Designing a minibinder against an archaeal DUF2493 protein

The surface that the binder covers is a largely hydrophobic patch, built mostly from helices, on a DUF2493 domain-containing protein from a Thermoplasmata archaeon. Aromatic and leucine side chains make up much of it, with glycine and alanine forming lower ground between them. The binder is a helical minibinder of 79 residues.

Target sequence: MLNKEGKSMKIFIAHSLGLTNKAIKHAEALEAEGCETYVPGRDTPQHLSAKEIYKRNVEAIKEADEVHVIWDGTSQGTLFDLGAAYALGKPILIVYVKMRTWHSFLLEHVGEML

Starting binder sequence: DDDDEEVKRLFKEAIEQLKKARKAIKEKGLGSKEAEEALEKASKLIKKIKKKSENNEDVYGLYLFLKYVLFFLILENSQ

Predicted complex (target, then binder):
Amino acid sequence: MLNKEGKSMKIFIAHSLGLTNKAIKHAEALEAEGCETYVPGRDTPQHLSAKEIYKRNVEAIKEADEVHVIWDGTSQGTLFDLGAAYALGKPILIVYVKMRTWHSFLLEHVGEML
Amino acid sequence: DDDDEEVKRLFKEAIEQLKKARKAIKEKGLGSKEAEEALEKASKLIKKIKKKSENNEDVYGLYLFLKYVLFFLILENSQ
């Protein structure tokens, strides 16, 4: 799958750490279609400081053509990535959300639900 | 209830101001009058939502999202 520049689509998967396996499964399906994916739970070394982890995730969001969201409805790290994606004007696609009061209202205004 | 509807209204208004700020920053820069006005309006709306979030985790999540958007708009466009 190619972006506007004729290169592989780059997808950042913003996800709760407890949903890393679901994020990896989604990434594998995208990679089978020719996308390049970034999954923080898989691709960001976990021994780094929190500051360095966030810096790497933000750089991956900047490079992404789309941001896909797999969220438990409470993780603040995912919410931070979502805020960065929104501020950068990235298309946001909601893949999975564990149902919680009011988090669906947020997602309806910032992304596209599948 | 009245608080729920007011939070939804405040959030929609904050999102609109953040969109205006994002567009103005892209077209005219962070220091432009249009960007500064939109950011100030968004900041005031976000403060109102923060106050309503004190006893409501879901409203707190809305507040945090908006704060992060505001933070990134300013940080990523500062010299």

Binder helix 3 lies along the target helix that carries L79, F80, G83, Y86 and A87. Binder helix 1 runs past the target's W102, F105 and H109 and on to Y86. All structures here are models, and every effect on binding is a computed estimate that no experiment has tested. Each step makes one or more mutations in the running best, initially the starting design, and is compared with it. Mutations always refer to the binder.

In step 1, the binder with L62I and Y68I is predicted to match the running best, which stays in place. Both positions lie in helix 3. L62 rests against the target's W102, F105 and L106, whereas isoleucine keeps only W102. At position 68, isoleucine retains the tyrosine's contacts with target L79 and F80 and adds G83. A loss may offset a gain, or neither change may matter much.

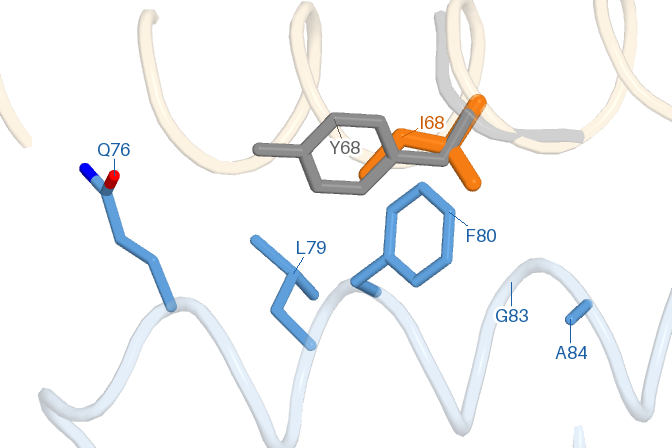
Y68I beside target Q76, L79, F80, G83 and A84, with the old side chain in gray, the new one in orange and target residues in blue. Throughout, dashed lines are the polar contacts of just the one model drawn; the discussion ignores those that don't recur across predictions.

Upon L62F and L73I in step 2, the complex is predicted to form far less readily. F62 meets the same target residues as the leucine, and I73 still touches target A87, although binder R22 loses target G89. Crowding by the larger ring or an awkward fit of the branched isoleucine is possible, but the paired mutations cannot be judged separately.

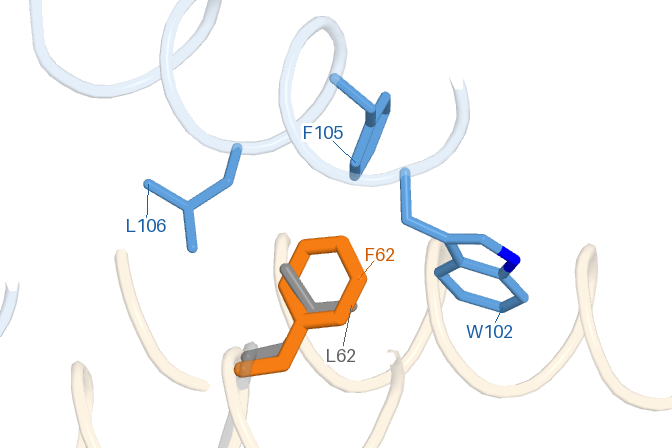
L62F with target W102, F105 and L106.

The computed verdict on F65L, step 3, is a large setback. From the middle of helix 3, F65 reaches target L79, L82, G83, Y86, L106 and V110. Leucine keeps only L82 and V110. Binder V69 also loses target A87, while binder R22 gains a contact with Y86. Leucine is hydrophobic too, so the likely problem is that it cannot span this pocket as the broad ring does.

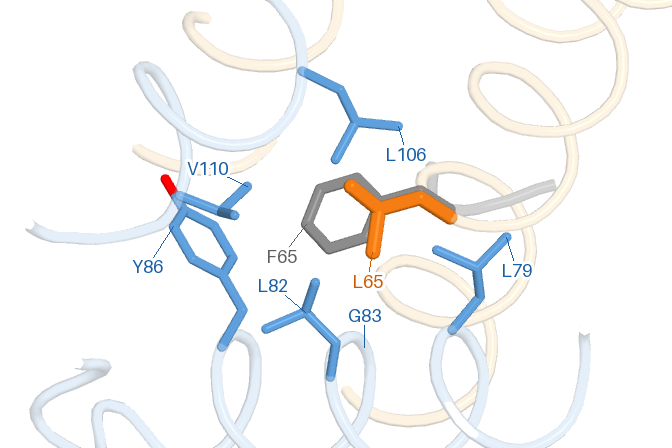
F65L among target L79, L82, G83, Y86, L106 and V110.

K12R, step 4, is likely a wash and is not kept. Lysine and arginine at this helix 1 position both lie against target F105 and H109. Each offers a long aliphatic stem with a positive tip, which may explain why they seem interchangeable.

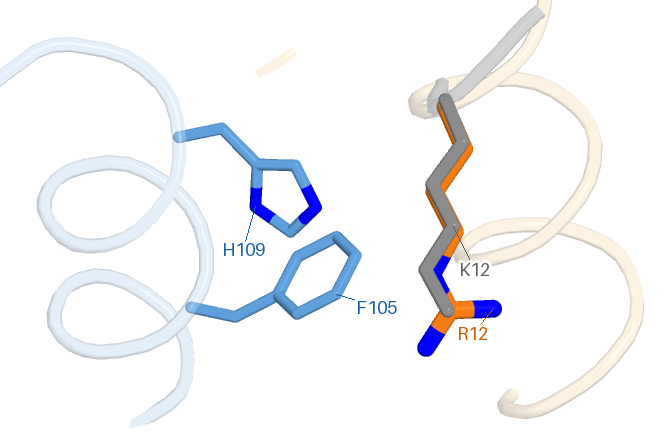
K12R next to target F105 and H109.

In step 5, the binder with F65Q and Y68F is predicted to underperform the running best by a wide margin. The model cannot place it reliably on the target, so there are no new contacts to read. Y68F only removes a hydroxyl, while F65Q offers a polar amide to a hydrophobic pocket. Step 3 makes F65Q the stronger suspect, although this pair does not isolate it.

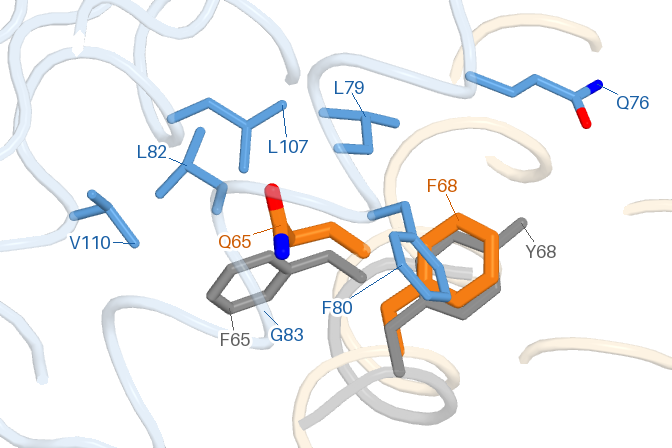
F65Q and Y68F with target Q76, L79, F80, L82, G83, L107 and V110.

With K19R in step 6, the modeled complex forms about as readily as before, and the lysine stays. In helix 1, K19 leans on target Y86, and arginine trades that contact for a hydrogen bond to the same residue. Such a bond may be worth little if water can satisfy both partners equally well.

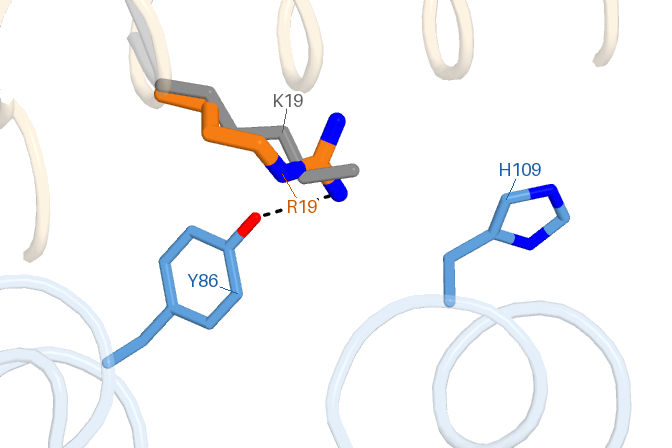
K19R near target Y86 and H109.

For G61I with L62V, step 7, the prediction is an improvement, and this design becomes the running best. G61 in helix 3 has no side chain and only grazes target L79. Isoleucine reaches target W71, L79 and H103, while the smaller V62 keeps W102 and gives up F105 and L106. Filling vacant hydrophobic space is a plausible source of the gain, and replacing glycine may also steady the helix, but neither mutation is tested alone.

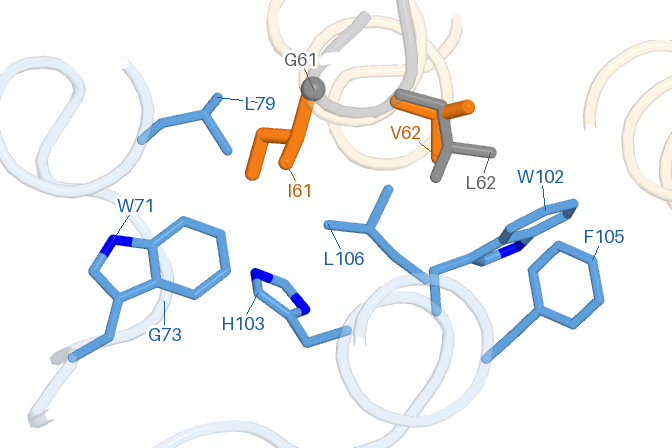
L62V and G61I with target W71, G73, L79, W102, H103, F105 and L106.

Y68M, step 8, is likely a setback. Methionine touches target L79 and F80 just as tyrosine does, so the contacts do not explain the decline. Its flexibility may carry a cost. A ring does not appear essential, since the more rigid isoleucine was tolerated here alongside L62I.

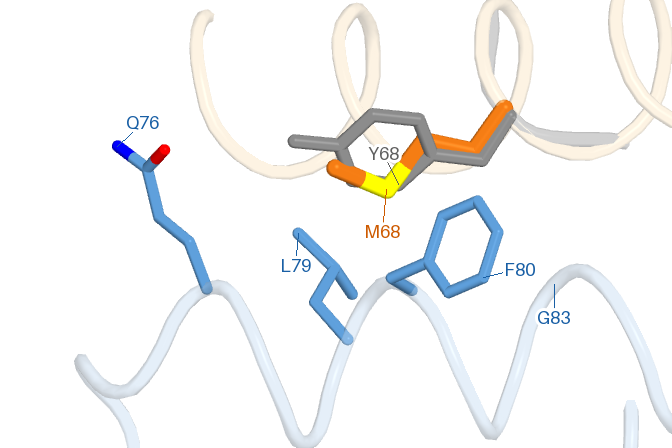
Y68M with target Q76, L79, F80 and G83.

In step 9, the binder with L64I is expected to bind less well than the running best. L64 in helix 3 contacts target Q76 and L79. Isoleucine loses Q76, and binder I61, one turn away, loses L79. The two side chains have the same size, so branching close to the backbone may be what disturbs the neighboring packing.

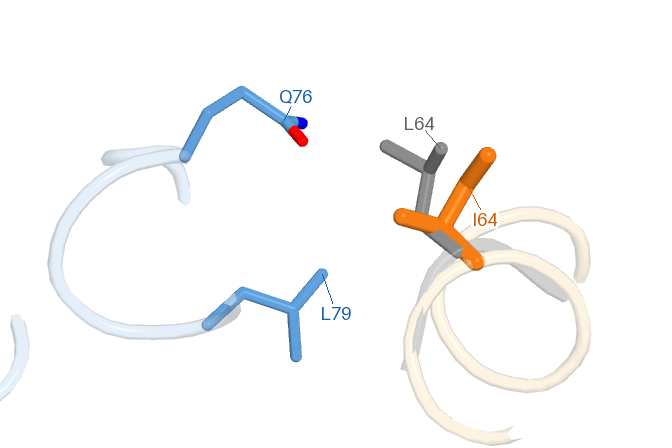
L64I beside target Q76 and L79.

Upon V69H in step 10, the modeled complex forms much less readily. V69 in helix 3 sits against target G83, Y86 and A87, and histidine loses G83. Binder R22 also shifts, leaving G89 and exchanging its hydrogen bond to the target's Y86 backbone for bonds to the backbone of A87 and L88. A larger, polar ring probably cannot nestle as closely against this flat stretch of helix.

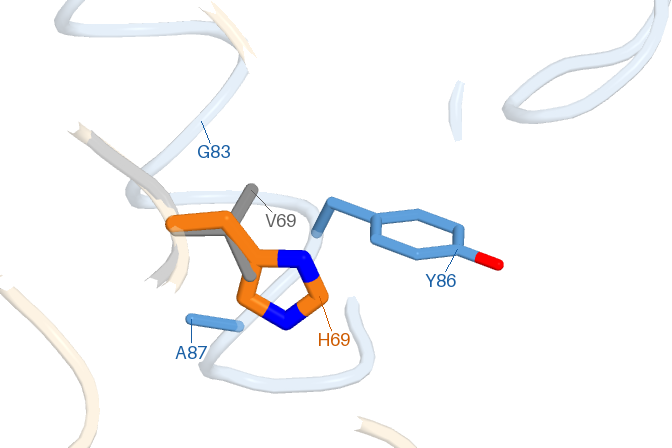
V69H against target G83, Y86 and A87.

Step 11 combines K8H and R22W in helix 1, and the computed result is a setback. K8 lies across target W102 and F105, but histidine reaches only F105. W22 merely brushes target A87, lacking the arginine's backbone hydrogen bond to Y86 and its contact with G89. Elsewhere, binder K12 loses H109 and binder V69 loses Y86 and A87, though binder Y68 gains a hydrogen bond to Q76. The interface seems to loosen, and either mutation could be responsible.

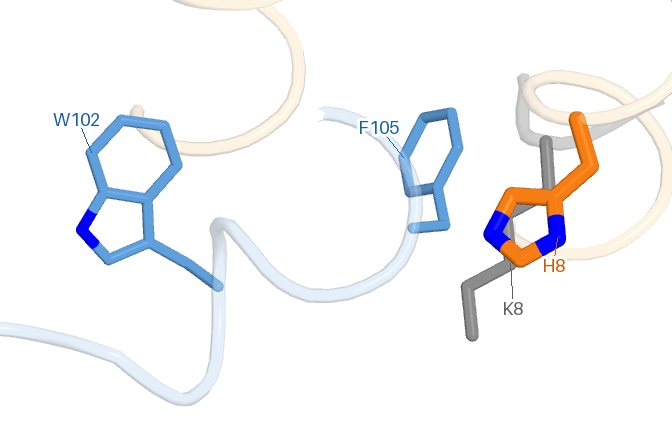
K8H with target W102 and F105.

The pair F72L and L73Q, step 12, is likely a setback. F72, late in helix 3, contacts target V58, F80 and A84, and leucine keeps the latter two. Q73 still meets target A87, and binder E76 gains packing against target K62. The cost could come from the fit of L72 or from placing a polar amide beside the alanine's methyl group.

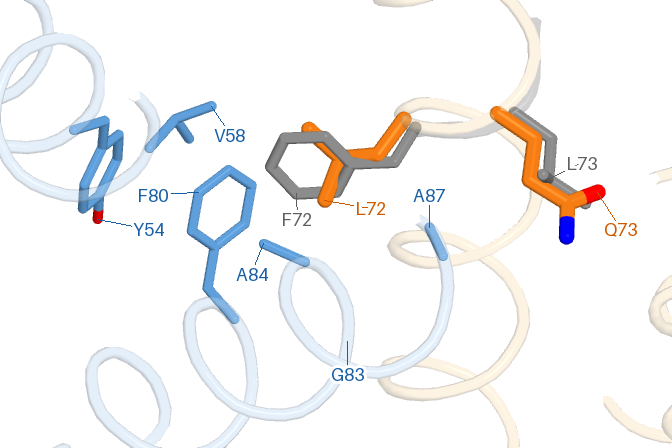
F72L and L73Q with target Y54, V58, F80, G83, A84 and A87.

In step 13, the binder with F72E is predicted to fall far short of the running best. Glutamate makes a hydrogen bond to target Y54 and touches A84 and A87, but abandons V58 and F80. The new bond probably cannot repay the cost of stripping water from a carboxylate in such nonpolar surroundings.

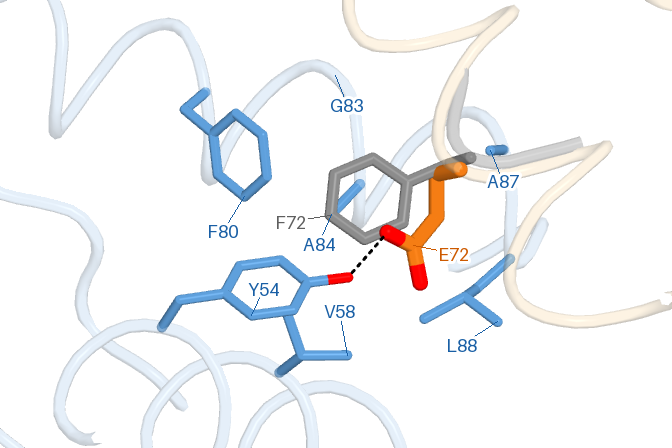
F72E among target Y54, V58, F80, G83, A84, A87 and L88.

Upon F72V in step 14, the complex is predicted to form more readily, and the mutation joins the running best. Valine keeps target F80 and A84, gives up V58 and adds A87. Binder E76 now lies against target V58 and K62. A compact hydrophobic side chain may let this end of the helix settle more snugly. This also suggests that losing V58 at position 72 does not by itself explain the two preceding results.

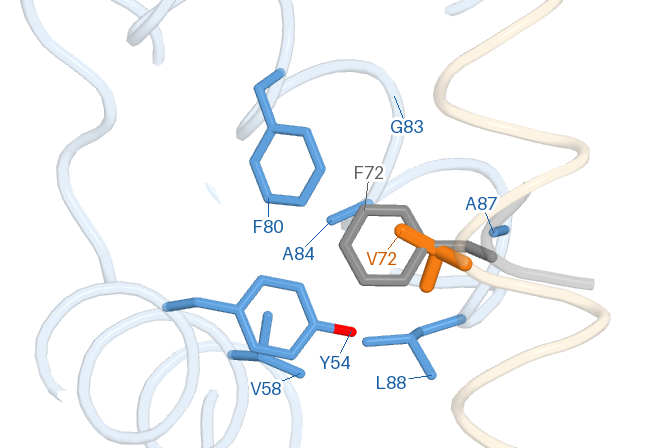
F72V among target Y54, V58, F80, G83, A84, A87 and L88.

The modeled outcome for Y60N with V69W, step 15, is a large setback. Y60 in helix 3 only skims target Q76, and asparagine makes no lasting contact. W69 retains the valine's partners, target G83, Y86 and A87, but binder I15 loses Y86. The bulky indole may wedge the proteins apart, in keeping with the histidine result, although Y60N could contribute.

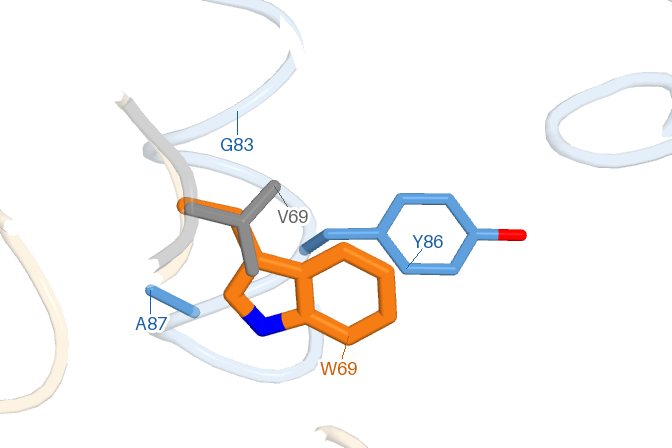
V69W against target G83, Y86 and A87.

K19R, tried in step 16 on the updated running best, is again likely a wash and is not adopted. This time both lysine and arginine make only glancing contact with target Y86. Position 19 appears to sit at the margin of the interface.

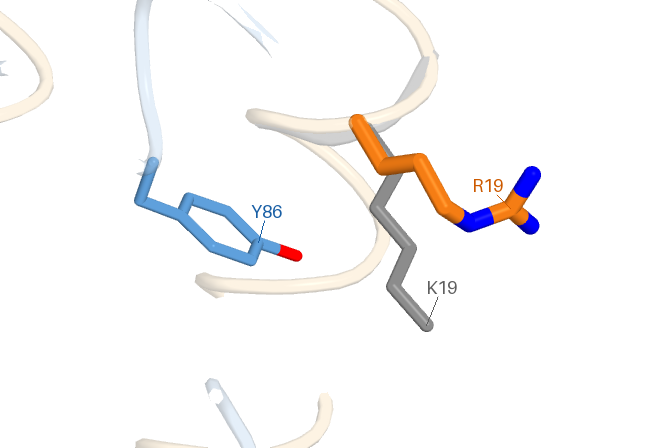
K19R near target Y86.

In step 17, the binder with L64S is predicted to match the running best, so leucine remains. Serine scarcely reaches target Q76 and L79, yet giving up the leucine's packing has no clear cost. The decline with L64I therefore more likely reflects an intrusive shape than the loss of a valuable contact.

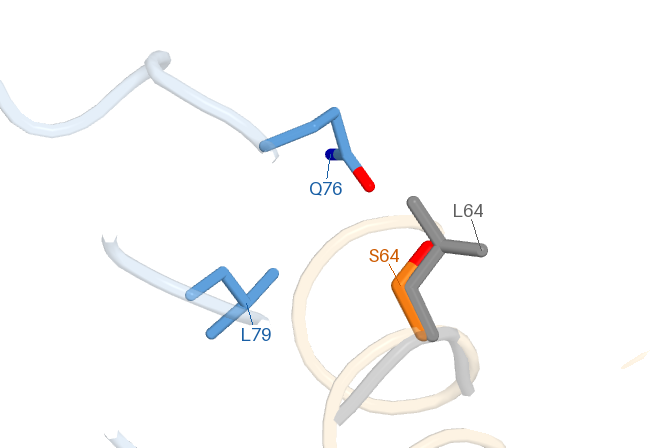
L64S beside target Q76 and L79.

With F65N in step 18, the complex is expected to form far less readily, and modeling yields no dependable arrangement of the two proteins. Asparagine is short and polar, a poor substitute for the ring that spans the target pocket from L79 to V110. As a lone mutation, it supports the earlier suspicion about F65Q.

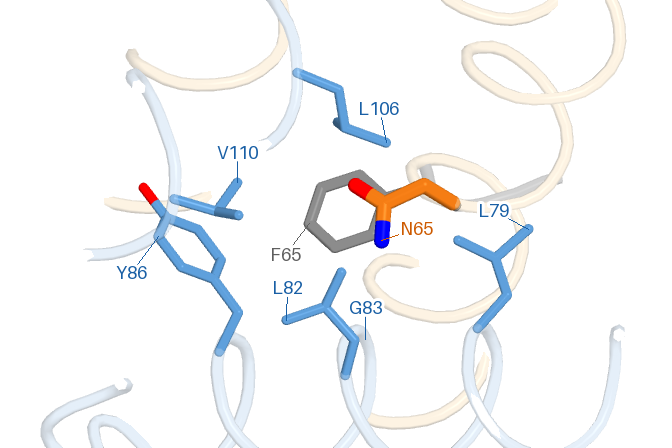
F65N with target L79, L82, G83, Y86, L106 and V110.

The best design overall is the one from step 14, carrying G61I, L62V and F72V. It is predicted to bind far better than the starting design, and its interface is modeled with confidence.

Final binder sequence: DDDDEEVKRLFKEAIEQLKKARKAIKEKGLGSKEAEEALEKASKLIKKIKKKSENNEDVYIVYLFLKYVLFVLILENSQ

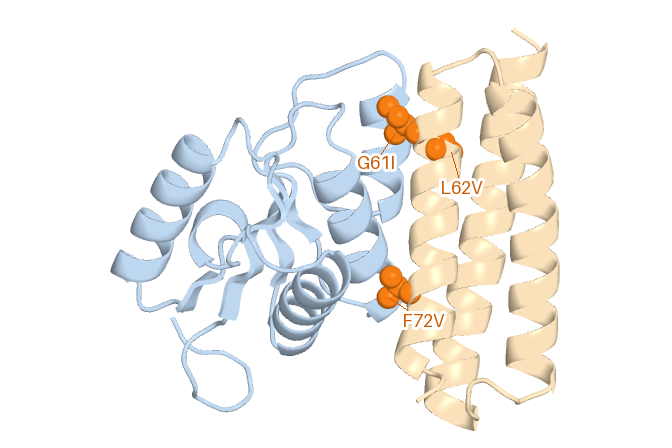
The whole final complex, with the target in pale blue, the binder in pale orange and side chains that differ from the start as orange spheres.

For this target, the predictions favor a hydrophobic face on binder helix 3 with side chains sized to each site. Phenylalanine at 65 is the anchor, filling the pocket lined by target L79, L82, G83, Y86, L106 and V110. Small valines are favored at 69 and 72, opposite the low surface of target G83, A84 and A87. Isoleucine at 61, reaching target W71 and L79, is favored together with valine at 62, and tyrosine at 68 covers target L79 and F80.

Around this core, the final model has binder F71 and L75 against target Y54, with E76 forming a hydrogen bond to Y54 and a salt bridge to target K62. From helix 1, binder K8, F11 and K12 cover the target's W102 to H109 region, while R22 bonds to the backbone of target Y86. Binder positions 12 and 19 accept lysine or arginine, and 64 accepts leucine or serine. The predictions argue against smaller or polar residues at 65, bulky rings at 69, a negative charge at 72, isoleucine at 64 and methionine at 68, and they reward a close nonpolar fit more than an added hydrogen bond.